# Swap-by-swap changes to a minibinder against a DinB-like protein

The target is a DinB-like domain-containing protein from Chloroflexota.

Target sequence: MSVSEGACFAHILERLSHDVLFQLEDVPEADLNRHLELPETNTLFALATHLVGAAEYWVLVLVGQRQIARDRAAEFQAHGDFAVLKERYEGWLQAMHEVLDTLPDARLQEPVSGPTTYRYAPADRPLIARDALLHAVEHSALHLGHIQLTRQLLGLPVRG

Starting binder sequence: MSEEQFLYFLMALIIYFFMARFFRIGRSGKPPTPEEREEIAEIIKMINEIDDMMDDDGDDERR

Predicted structure:
């Protein structure tokens, strides 16, 4: 039996999500919500919230066709403790597996209705489910690195 | 590959290179120097610009 492409995406998305939790589990709540005195920076809590909010949209909404309301701007203002993040991420991973573990490979080439302002959209073909999944992986990895850099600015070492 | 896709690819490579550099700095256990902090801040500005181009929530309620 061959491995589905959906299972491959699920594997890397799960690894990236666990890597985020690993980066944050040792951080006191005050540091999770600490604002740096640098322009255009975000708290660790907000970055983790934004990361999973985008993953939920691109995977669960666009590919999984679920009805989830997303407020991107509110993600950058979120605050809370690690337990809130962990619960959110565990729910995301369970839903992600429900979508991806049963996704037929043929669905990957089917169109999805991406946001109208998506600047990376292909110019001469429709956006397809594989694009949305690749985007979710790329975006999660970008913000994992963003979190690791933000840890350094806060005086916390890179873990792992 | 379109010109826009090529530019985005180049931006991703630049970000990857700088992240790899700062992974090595973080492993040293030393806090970043003032110069390194400035470099990290510039990388974060590029990440924010990429995020604005990459991710939209699709929930703008059609203006």
């Amino acid at each position: 039996m061959s491995v589905s492409e959906g299972a491959c995406f699920a594997h890397i998305l799960e690894r990236l999500s666990h890597d985020v939790l690993f980066q944050l589990e040792d951080v006191p709540e005050a540091d999770l919500n600490r604002h740096l005195e640098l322009p255009e920076t975000n708290t660790l809590f907000a970055l983790a919230t934004h990361l999973v909010g985008a993953a939920e949209y691109w995977v669960l909404v666009l590919v999984g066709q679920r009805q989830i309301a997303r407020d991107r701007a509110a993600e950058f203002q979120a605050h809370g403790d690690f337990a809130v993040l962990k619960e959110r991420y565990e729910g995301w991973l369970q839903a992600m597996h429900e979508v991806l573990d049963t996704l037929p490979d043929a669905r990957l080439q089917e169109p999805v209705s991406g946001p109208t302002t998506y600047r990376y959209a292909p110019a001469d073909r429709p956006l397809i489910a594989r694009d949305a999944l690749l985007h979710a992986v790329e975006h999660s990895a970008l913000h994992l690195g963003h979190i690791q850099l933000t840890r350094q600015l806060l005086g916390l070492p890179v873990r792992g | 590959m379109s010109e826009e896709q090529f530019l985005y690819f180049l931006m991703a490579l630049i970000i990857y290179f700088f992240m790899a550099r700062f992974f090595r700095i973080g492993r040293s256990g030393k806090p970043p120097t003032p110069e390194e902090r400035e470099e990290i801040a510039e990388i974060i500005k590029m990440i924010n610009e990429i995020d604005d181009m990459m991710d939209d929530d699709g929930d703008d309620e059609r203006r």

All structures and binding outcomes here are computer predictions, not measurements.

## Round 1: Y8→F, I47→L, M53→E

With Y8→F in the binder's first helix and I47→L and M53→E in its second, computed binding goes down. Originally, Y8 has no lasting contact, I47 rests against target L142 and H146, and M53 lies on target R119 and Y120, sharing a backbone hydrogen bond with R119. The variant cannot be placed reliably on the target, and no single swap can be blamed. The starting design remains the current lead.

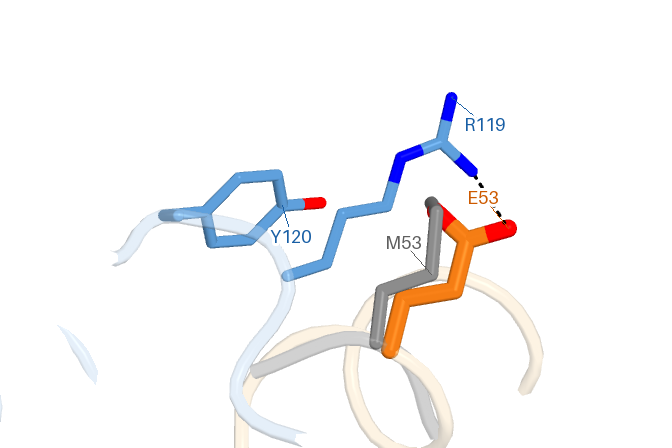
M53→E beside target R119 and Y120, with the old side chain gray, the new one orange and target residues blue. The close-ups each come from a single predicted structure, whose polar contacts are dashed; some don't hold up in repeat predictions, and the text doesn't count them.

## Round 2: Q5→E, F23→L, D57→P

Combining Q5→E and F23→L in helix 1 with D57→P in the tail loop raises computed binding. Position 5 stays off the target, while L23 meets target Q148 where F23 had no steady partner. D57 hydrogen-bonded to the backbone of target R72 but sat near the negatively charged target D71; proline only grazes target P115 and T117. Relief of that repulsion may help, as may the new packing. All three swaps are carried forward.

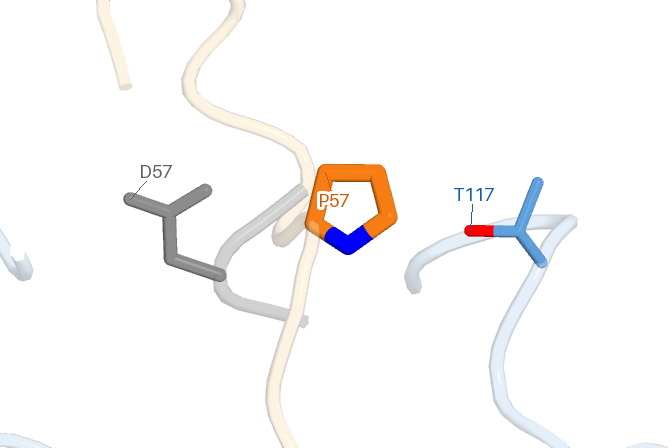
D57→P near target T117, with the old binder overlaid on the new pose.

## Round 3: I47→L

On its own, I47→L in helix 2 lowers computed binding and is dropped. Isoleucine fits against target L142 and H146, whereas the leucine variant has no dependable bound arrangement. The two side chains are equal in size, so shape probably matters: isoleucine branches closer to the backbone. This swap could also account for the loss in round 1.

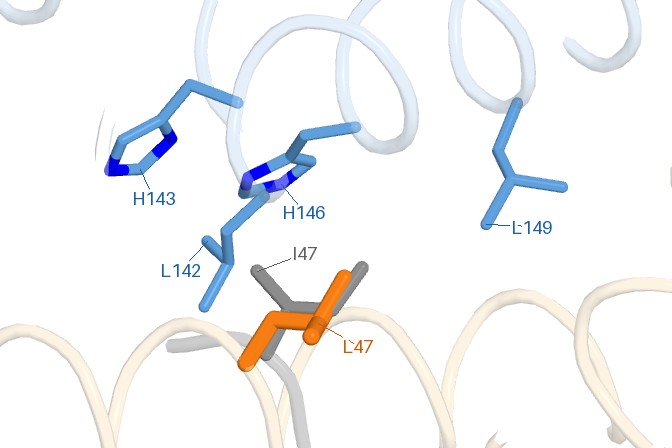
I47→L among target L142, H143, H146 and L149.

## Round 4: M19→V

The helix 1 swap M19→V leaves computed binding about the same. Methionine lies over target G145, and the shorter valine meets target L149 instead, perhaps trading one nonpolar contact for a comparable one. The current lead keeps M19.

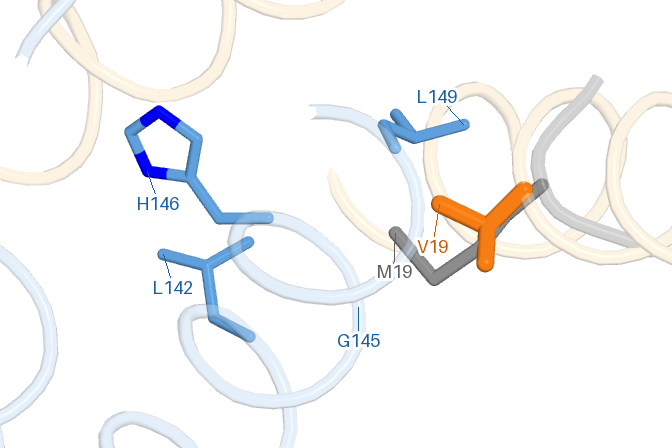
M19→V with target L142, G145, H146 and L149.

## Round 5: E4→H

After E4→H, early in helix 1, computed binding hardly moves. Glutamate only brushes target R119 here, and histidine finds no regular partner. Elsewhere, binder R27 gains a hydrogen bond to the backbone of target G160, without evident net benefit. The swap is not kept.

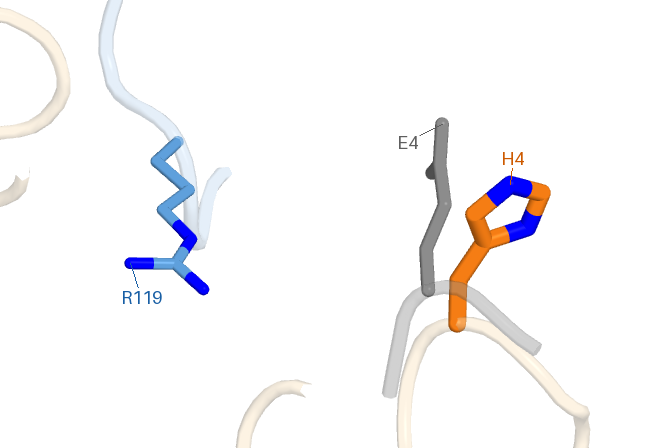
E4→H near target R119.

## Round 6: G26→Y, D51→N, M53→D

Together, G26→Y in helix 1 and D51→N and M53→D in helix 2 send computed binding far down. In the current lead, G26 skims target Q152 and V158, and M53 contacts target R119. D51 hydrogen-bonds to target H50, H139 and H143 and forms a salt bridge with target R72.

Asparagine removes the charge from this polar network, a plausible cause of the loss. However, the variant has no trustworthy bound structure, and the other swaps may contribute. None is retained.

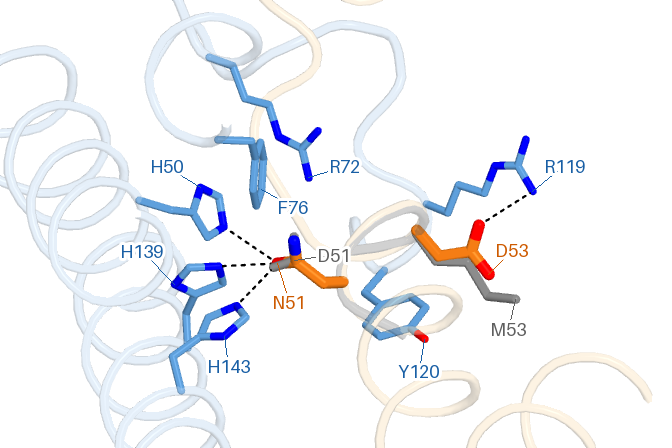
D51→N and M53→D with target H50, R72, F76, R119, Y120, H139 and H143.

## Round 7: F18→G

With F18→G in helix 1, computed binding goes up. Neither phenylalanine nor glycine touches the target consistently, so the contacts do not explain why removing the ring helps. G18 joins the current lead.

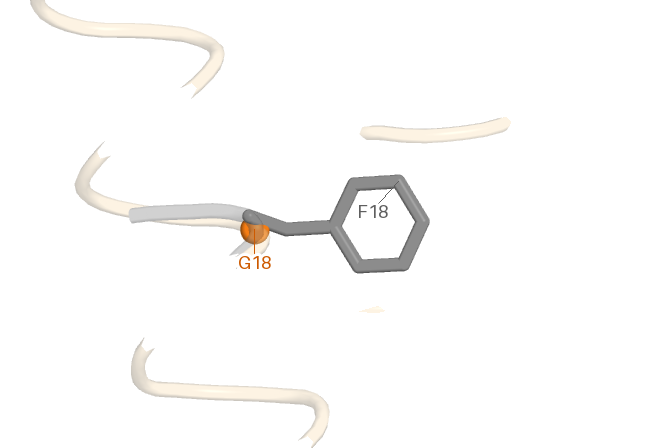
F18→G, with no target residue close enough to draw.

## Round 8: D59→N, E61→F

The tail swaps D59→N and E61→F make little difference to computed binding. Neither original residue engages the target; afterwards, N59 just reaches target T117 and F61 remains free. These two negative charges appear dispensable, and the current lead stands.

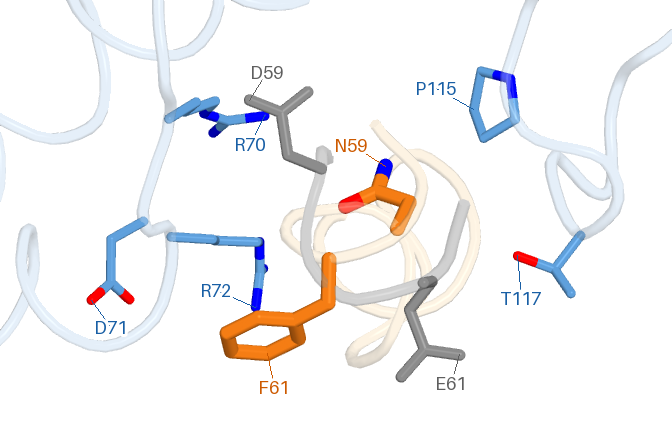
D59→N and E61→F with target R70, D71, R72, P115 and T117, the old binder overlaid on the new pose.

## Round 9: M19→Y, I40→A, I44→N

When M19→Y in helix 1 accompanies I40→A and I44→N in helix 2, computed binding falls steeply. All three original side chains press on target L149, and they also reach target G145, L153 and H146, respectively. The variant's placement is uncertain, but adding a bulky ring, shortening one side chain and making another polar probably disrupts this hydrophobic cluster. The set is discarded.

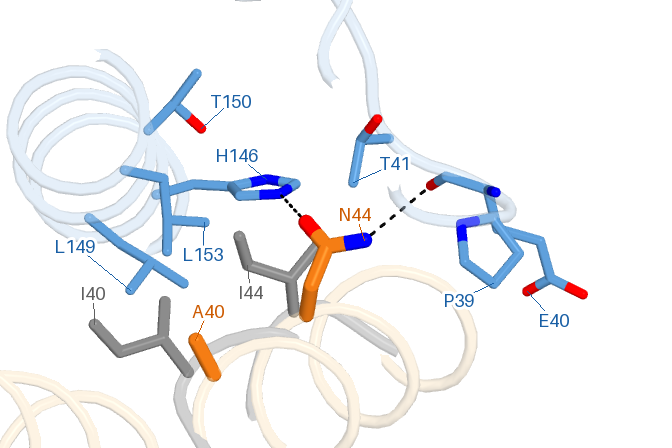
I44→N and I40→A with target P39, E40, T41, H146, L149, T150 and L153.

## Round 10: M53→F

Computed binding holds level after M53→F in helix 2. Methionine covers target R119 and Y120, while phenylalanine keeps only R119. Binder M19 gains contact with target L142, and binder E4 loses the salt bridge it now makes to target R119 in the current lead. An aromatic ring seems tolerated here, but M53 stays.

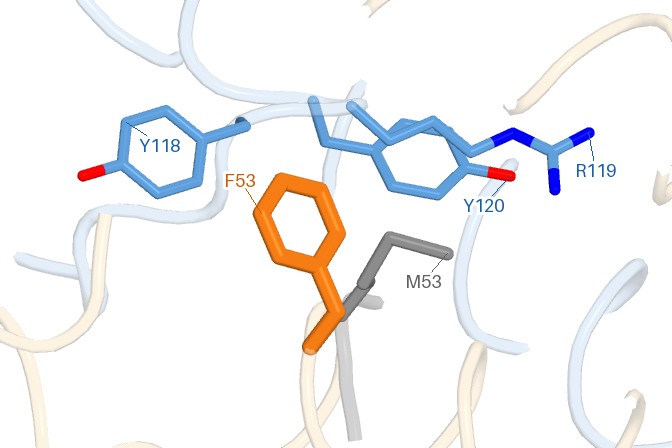
M53→F beside target Y118, R119 and Y120.

## Round 11: I44→L, D56→A

Pairing I44→L in helix 2 with D56→A in the tail leaves computed binding essentially unchanged. Leucine preserves the contacts with target H146 and L149, and alanine, like aspartate, only skirts the target. Target L149 loses binder M19 and I43 but gains binder L23, while binder N48 adds a hydrogen bond to target N42. Position 44 seems to accept leucine more readily than position 47 does. Neither swap is adopted.

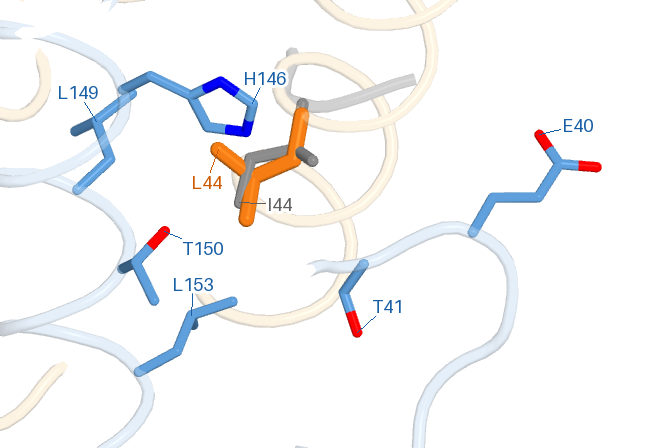
I44→L with target E40, T41, H146, L149, T150 and L153.

## Round 12: I47→V

The helix 2 swap I47→V gives much the same computed binding. Although smaller, valine still sits against target L142 and H146. It shares isoleucine's branch at the beta carbon, which leucine lacks, supporting the idea that this site selects for shape. The current lead retains I47.

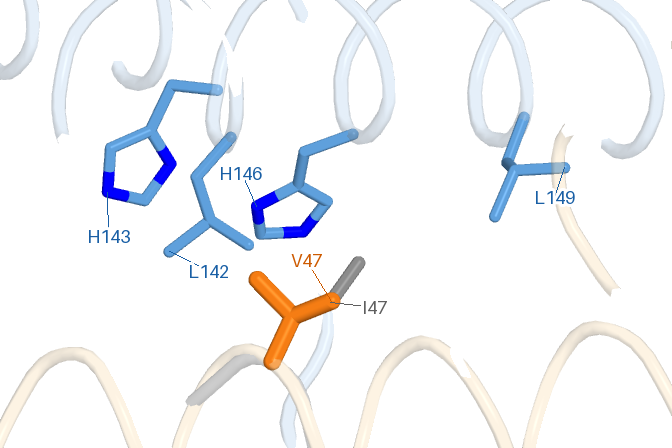
I47→V among target L142, H143, H146 and L149.

## Round 13: M19→N, R27→Q, D56→Y

With M19→N and R27→Q in helix 1 and D56→Y in the tail, computed binding drops sharply. N19 gives up methionine's packing against target G145 and L149 and merely grazes target Q148. Q27 loses faint contacts with target V158 and G160, and position 56 remains peripheral.

Elsewhere along helix 1, binder E4, Y8 and L23 lose contacts while L7 and M11 gain them. A polar residue facing the hydrophobic patch may shift this helix, though its effect is not isolated. All three swaps are rejected.

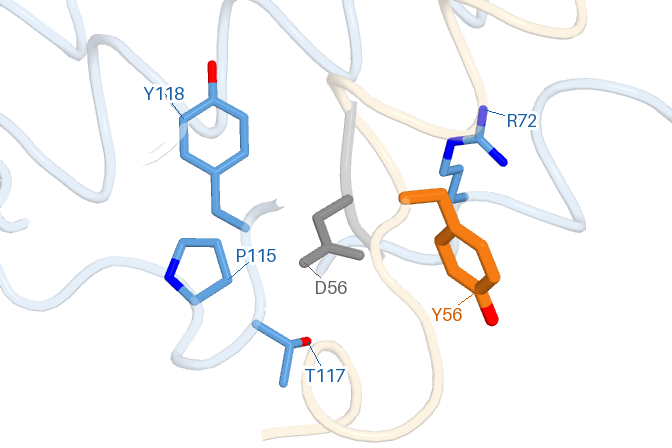
D56→Y with target R72, P115, T117 and Y118.

## Round 14: R37→L

The single swap R37→L in helix 2 brings computed binding down by a large margin. Both side chains lean on target L153, but only arginine can hydrogen-bond to its backbone. That bond probably anchors the binder at the end of the target helix, and nonpolar contact alone seems a poor substitute. R37 is kept.

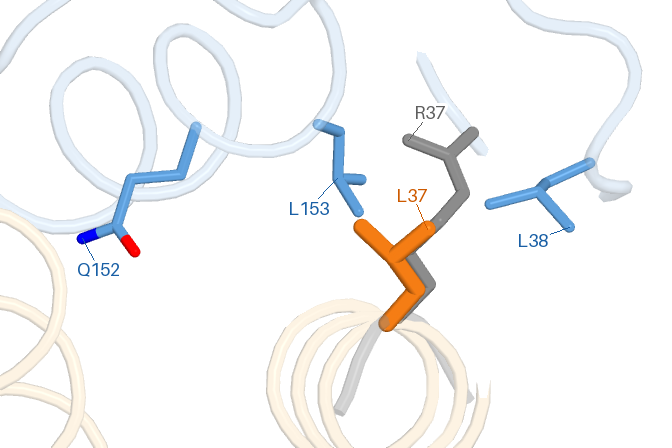
R37→L beside target L38, Q152 and L153.

## Round 15: I43→V, I44→L, M53→Q

Three helix 2 swaps, I43→V, I44→L and M53→Q, reduce computed binding. Unlike I43, the shorter V43 scarcely reaches target L149. L44 keeps target H146 and L149 and adds L153, while Q53 hydrogen-bonds to target R119 but loses target Y120. Since L44 was tolerated in round 11, thinner packing at 43 or 53 is the likelier cause. The current lead is unchanged.

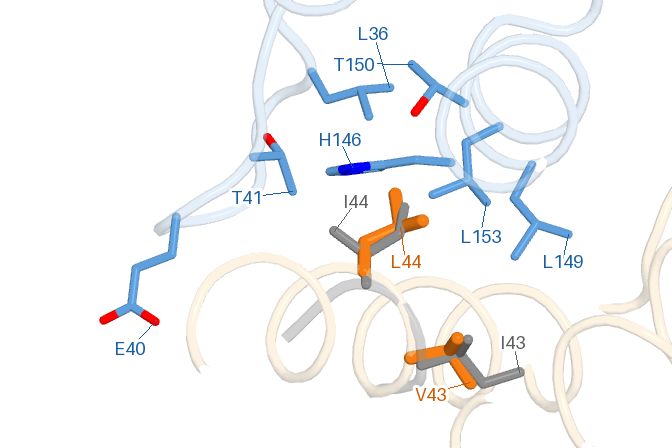
I44→L and I43→V with target L36, E40, T41, H146, L149, T150 and L153.

## Round 16: A12→M, A41→L

After A12→M in helix 1 and A41→L in helix 2, computed binding rises. Neither alanine has a steady target contact. L41 now nestles against target L38 and L153, while M12 lightly touches target E138 and L142. Binder M19 and F22 also gain packing against target L142 and L149, respectively. The larger side chains probably extend the hydrophobic interface, though their shares cannot be separated. Both enter the current lead.

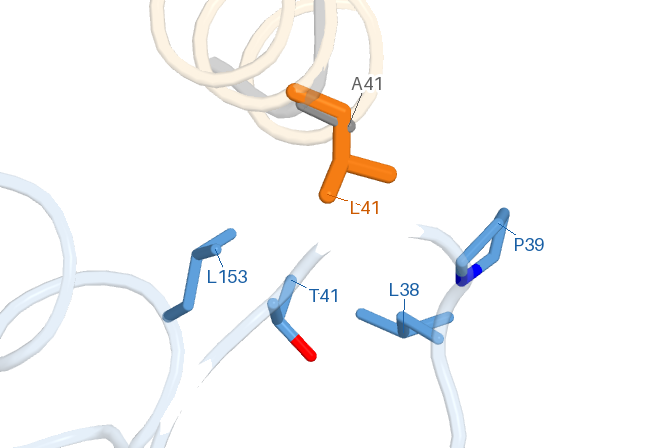
A41→L with target L38, P39, T41 and L153.

## Round 17: M54→I, D60→K

M54→I in helix 2 and D60→K in the tail produce no clear shift in computed binding. Isoleucine keeps the packing and backbone hydrogen bond with target H135 but exchanges target E138 and H139 for Y118, possibly an even trade. Position 60 stays unengaged with either charge. Neither swap is carried forward.

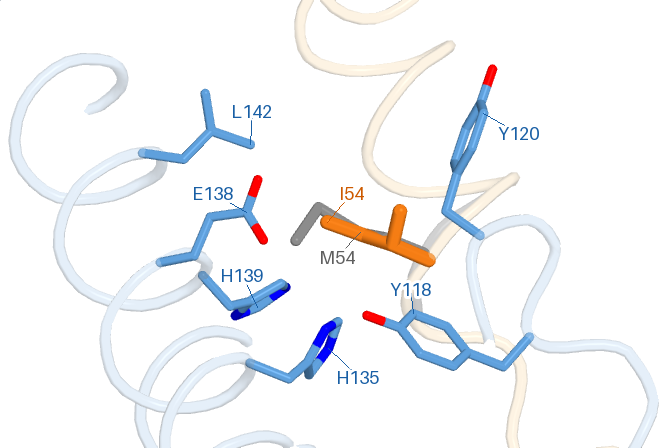
M54→I with target Y118, Y120, H135, E138, H139 and L142.

## Round 18: D56→N

With D56→N in the tail, computed binding stays about where it was. Both residues hydrogen-bond to target T117 through their own backbone, which may explain why the side chain's charge matters little. D56 remains.

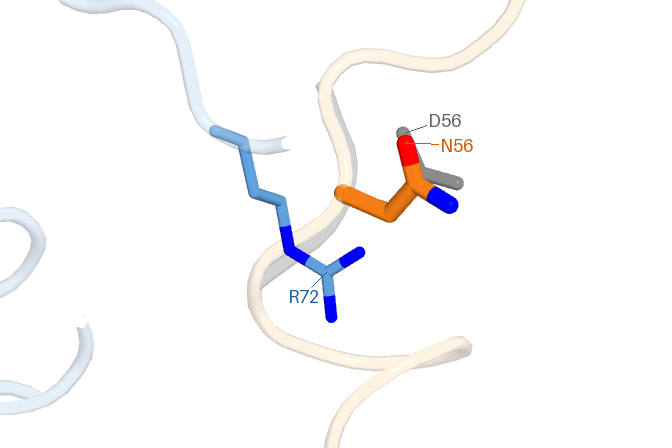
D56→N near target R72.

## The final design

The best design is the one from round 16, carrying Q5→E, A12→M, F18→G, F23→L, A41→L and D57→P. Its computed binding is far above that of the start, and its interface is predicted with confidence.

Final binder sequence: MSEEEFLYFLMMLIIYFGMARFLRIGRSGKPPTPEEREEILEIIKMINEIDDMMDDPGDDERR

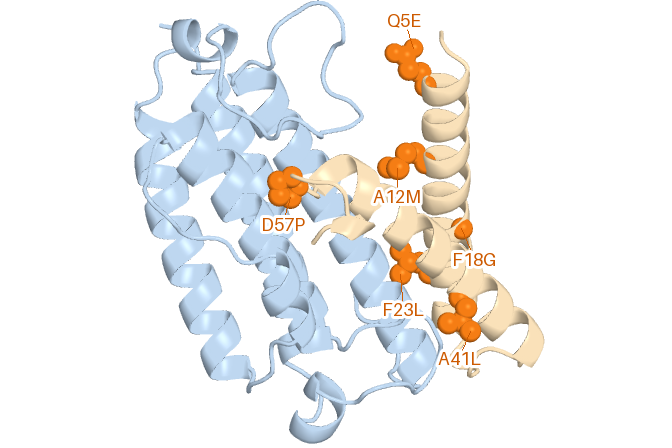
The final complex, with the target pale blue, the binder pale orange and side chains that differ from the start as orange spheres.

## What this target wants from a binder

The predictions favor hydrophobic coverage of target L38, L142, L149 and L153, supplied by binder M19, F22, I40, L41, I43, I44 and I47. Position 47 does best with beta-branched isoleucine or valine, while 19 tolerates valine and 44 appears to accept leucine.

Polar anchors flank this patch. Binder R37, hydrogen-bonded to the backbone of target L153, has the clearest support from a single swap. Binder D51 engages target H50, H139 and H143 and, with binder D52 and D55, offers negative charge to the region around target R70 and R72, although none of these aspartates is tested alone. Sizeable nonpolar side chains suit binder positions 53 and 54, and tail positions 59 to 61 appear permissive.

The predictions argue against leucine at 37 or 47. Less certainly, because these swaps come in groups, they also disfavor neutralizing D51, placing polar residues at 19, 44 or 53, shortening I40 or I43, and leaving an acidic residue at 57 beside target D71.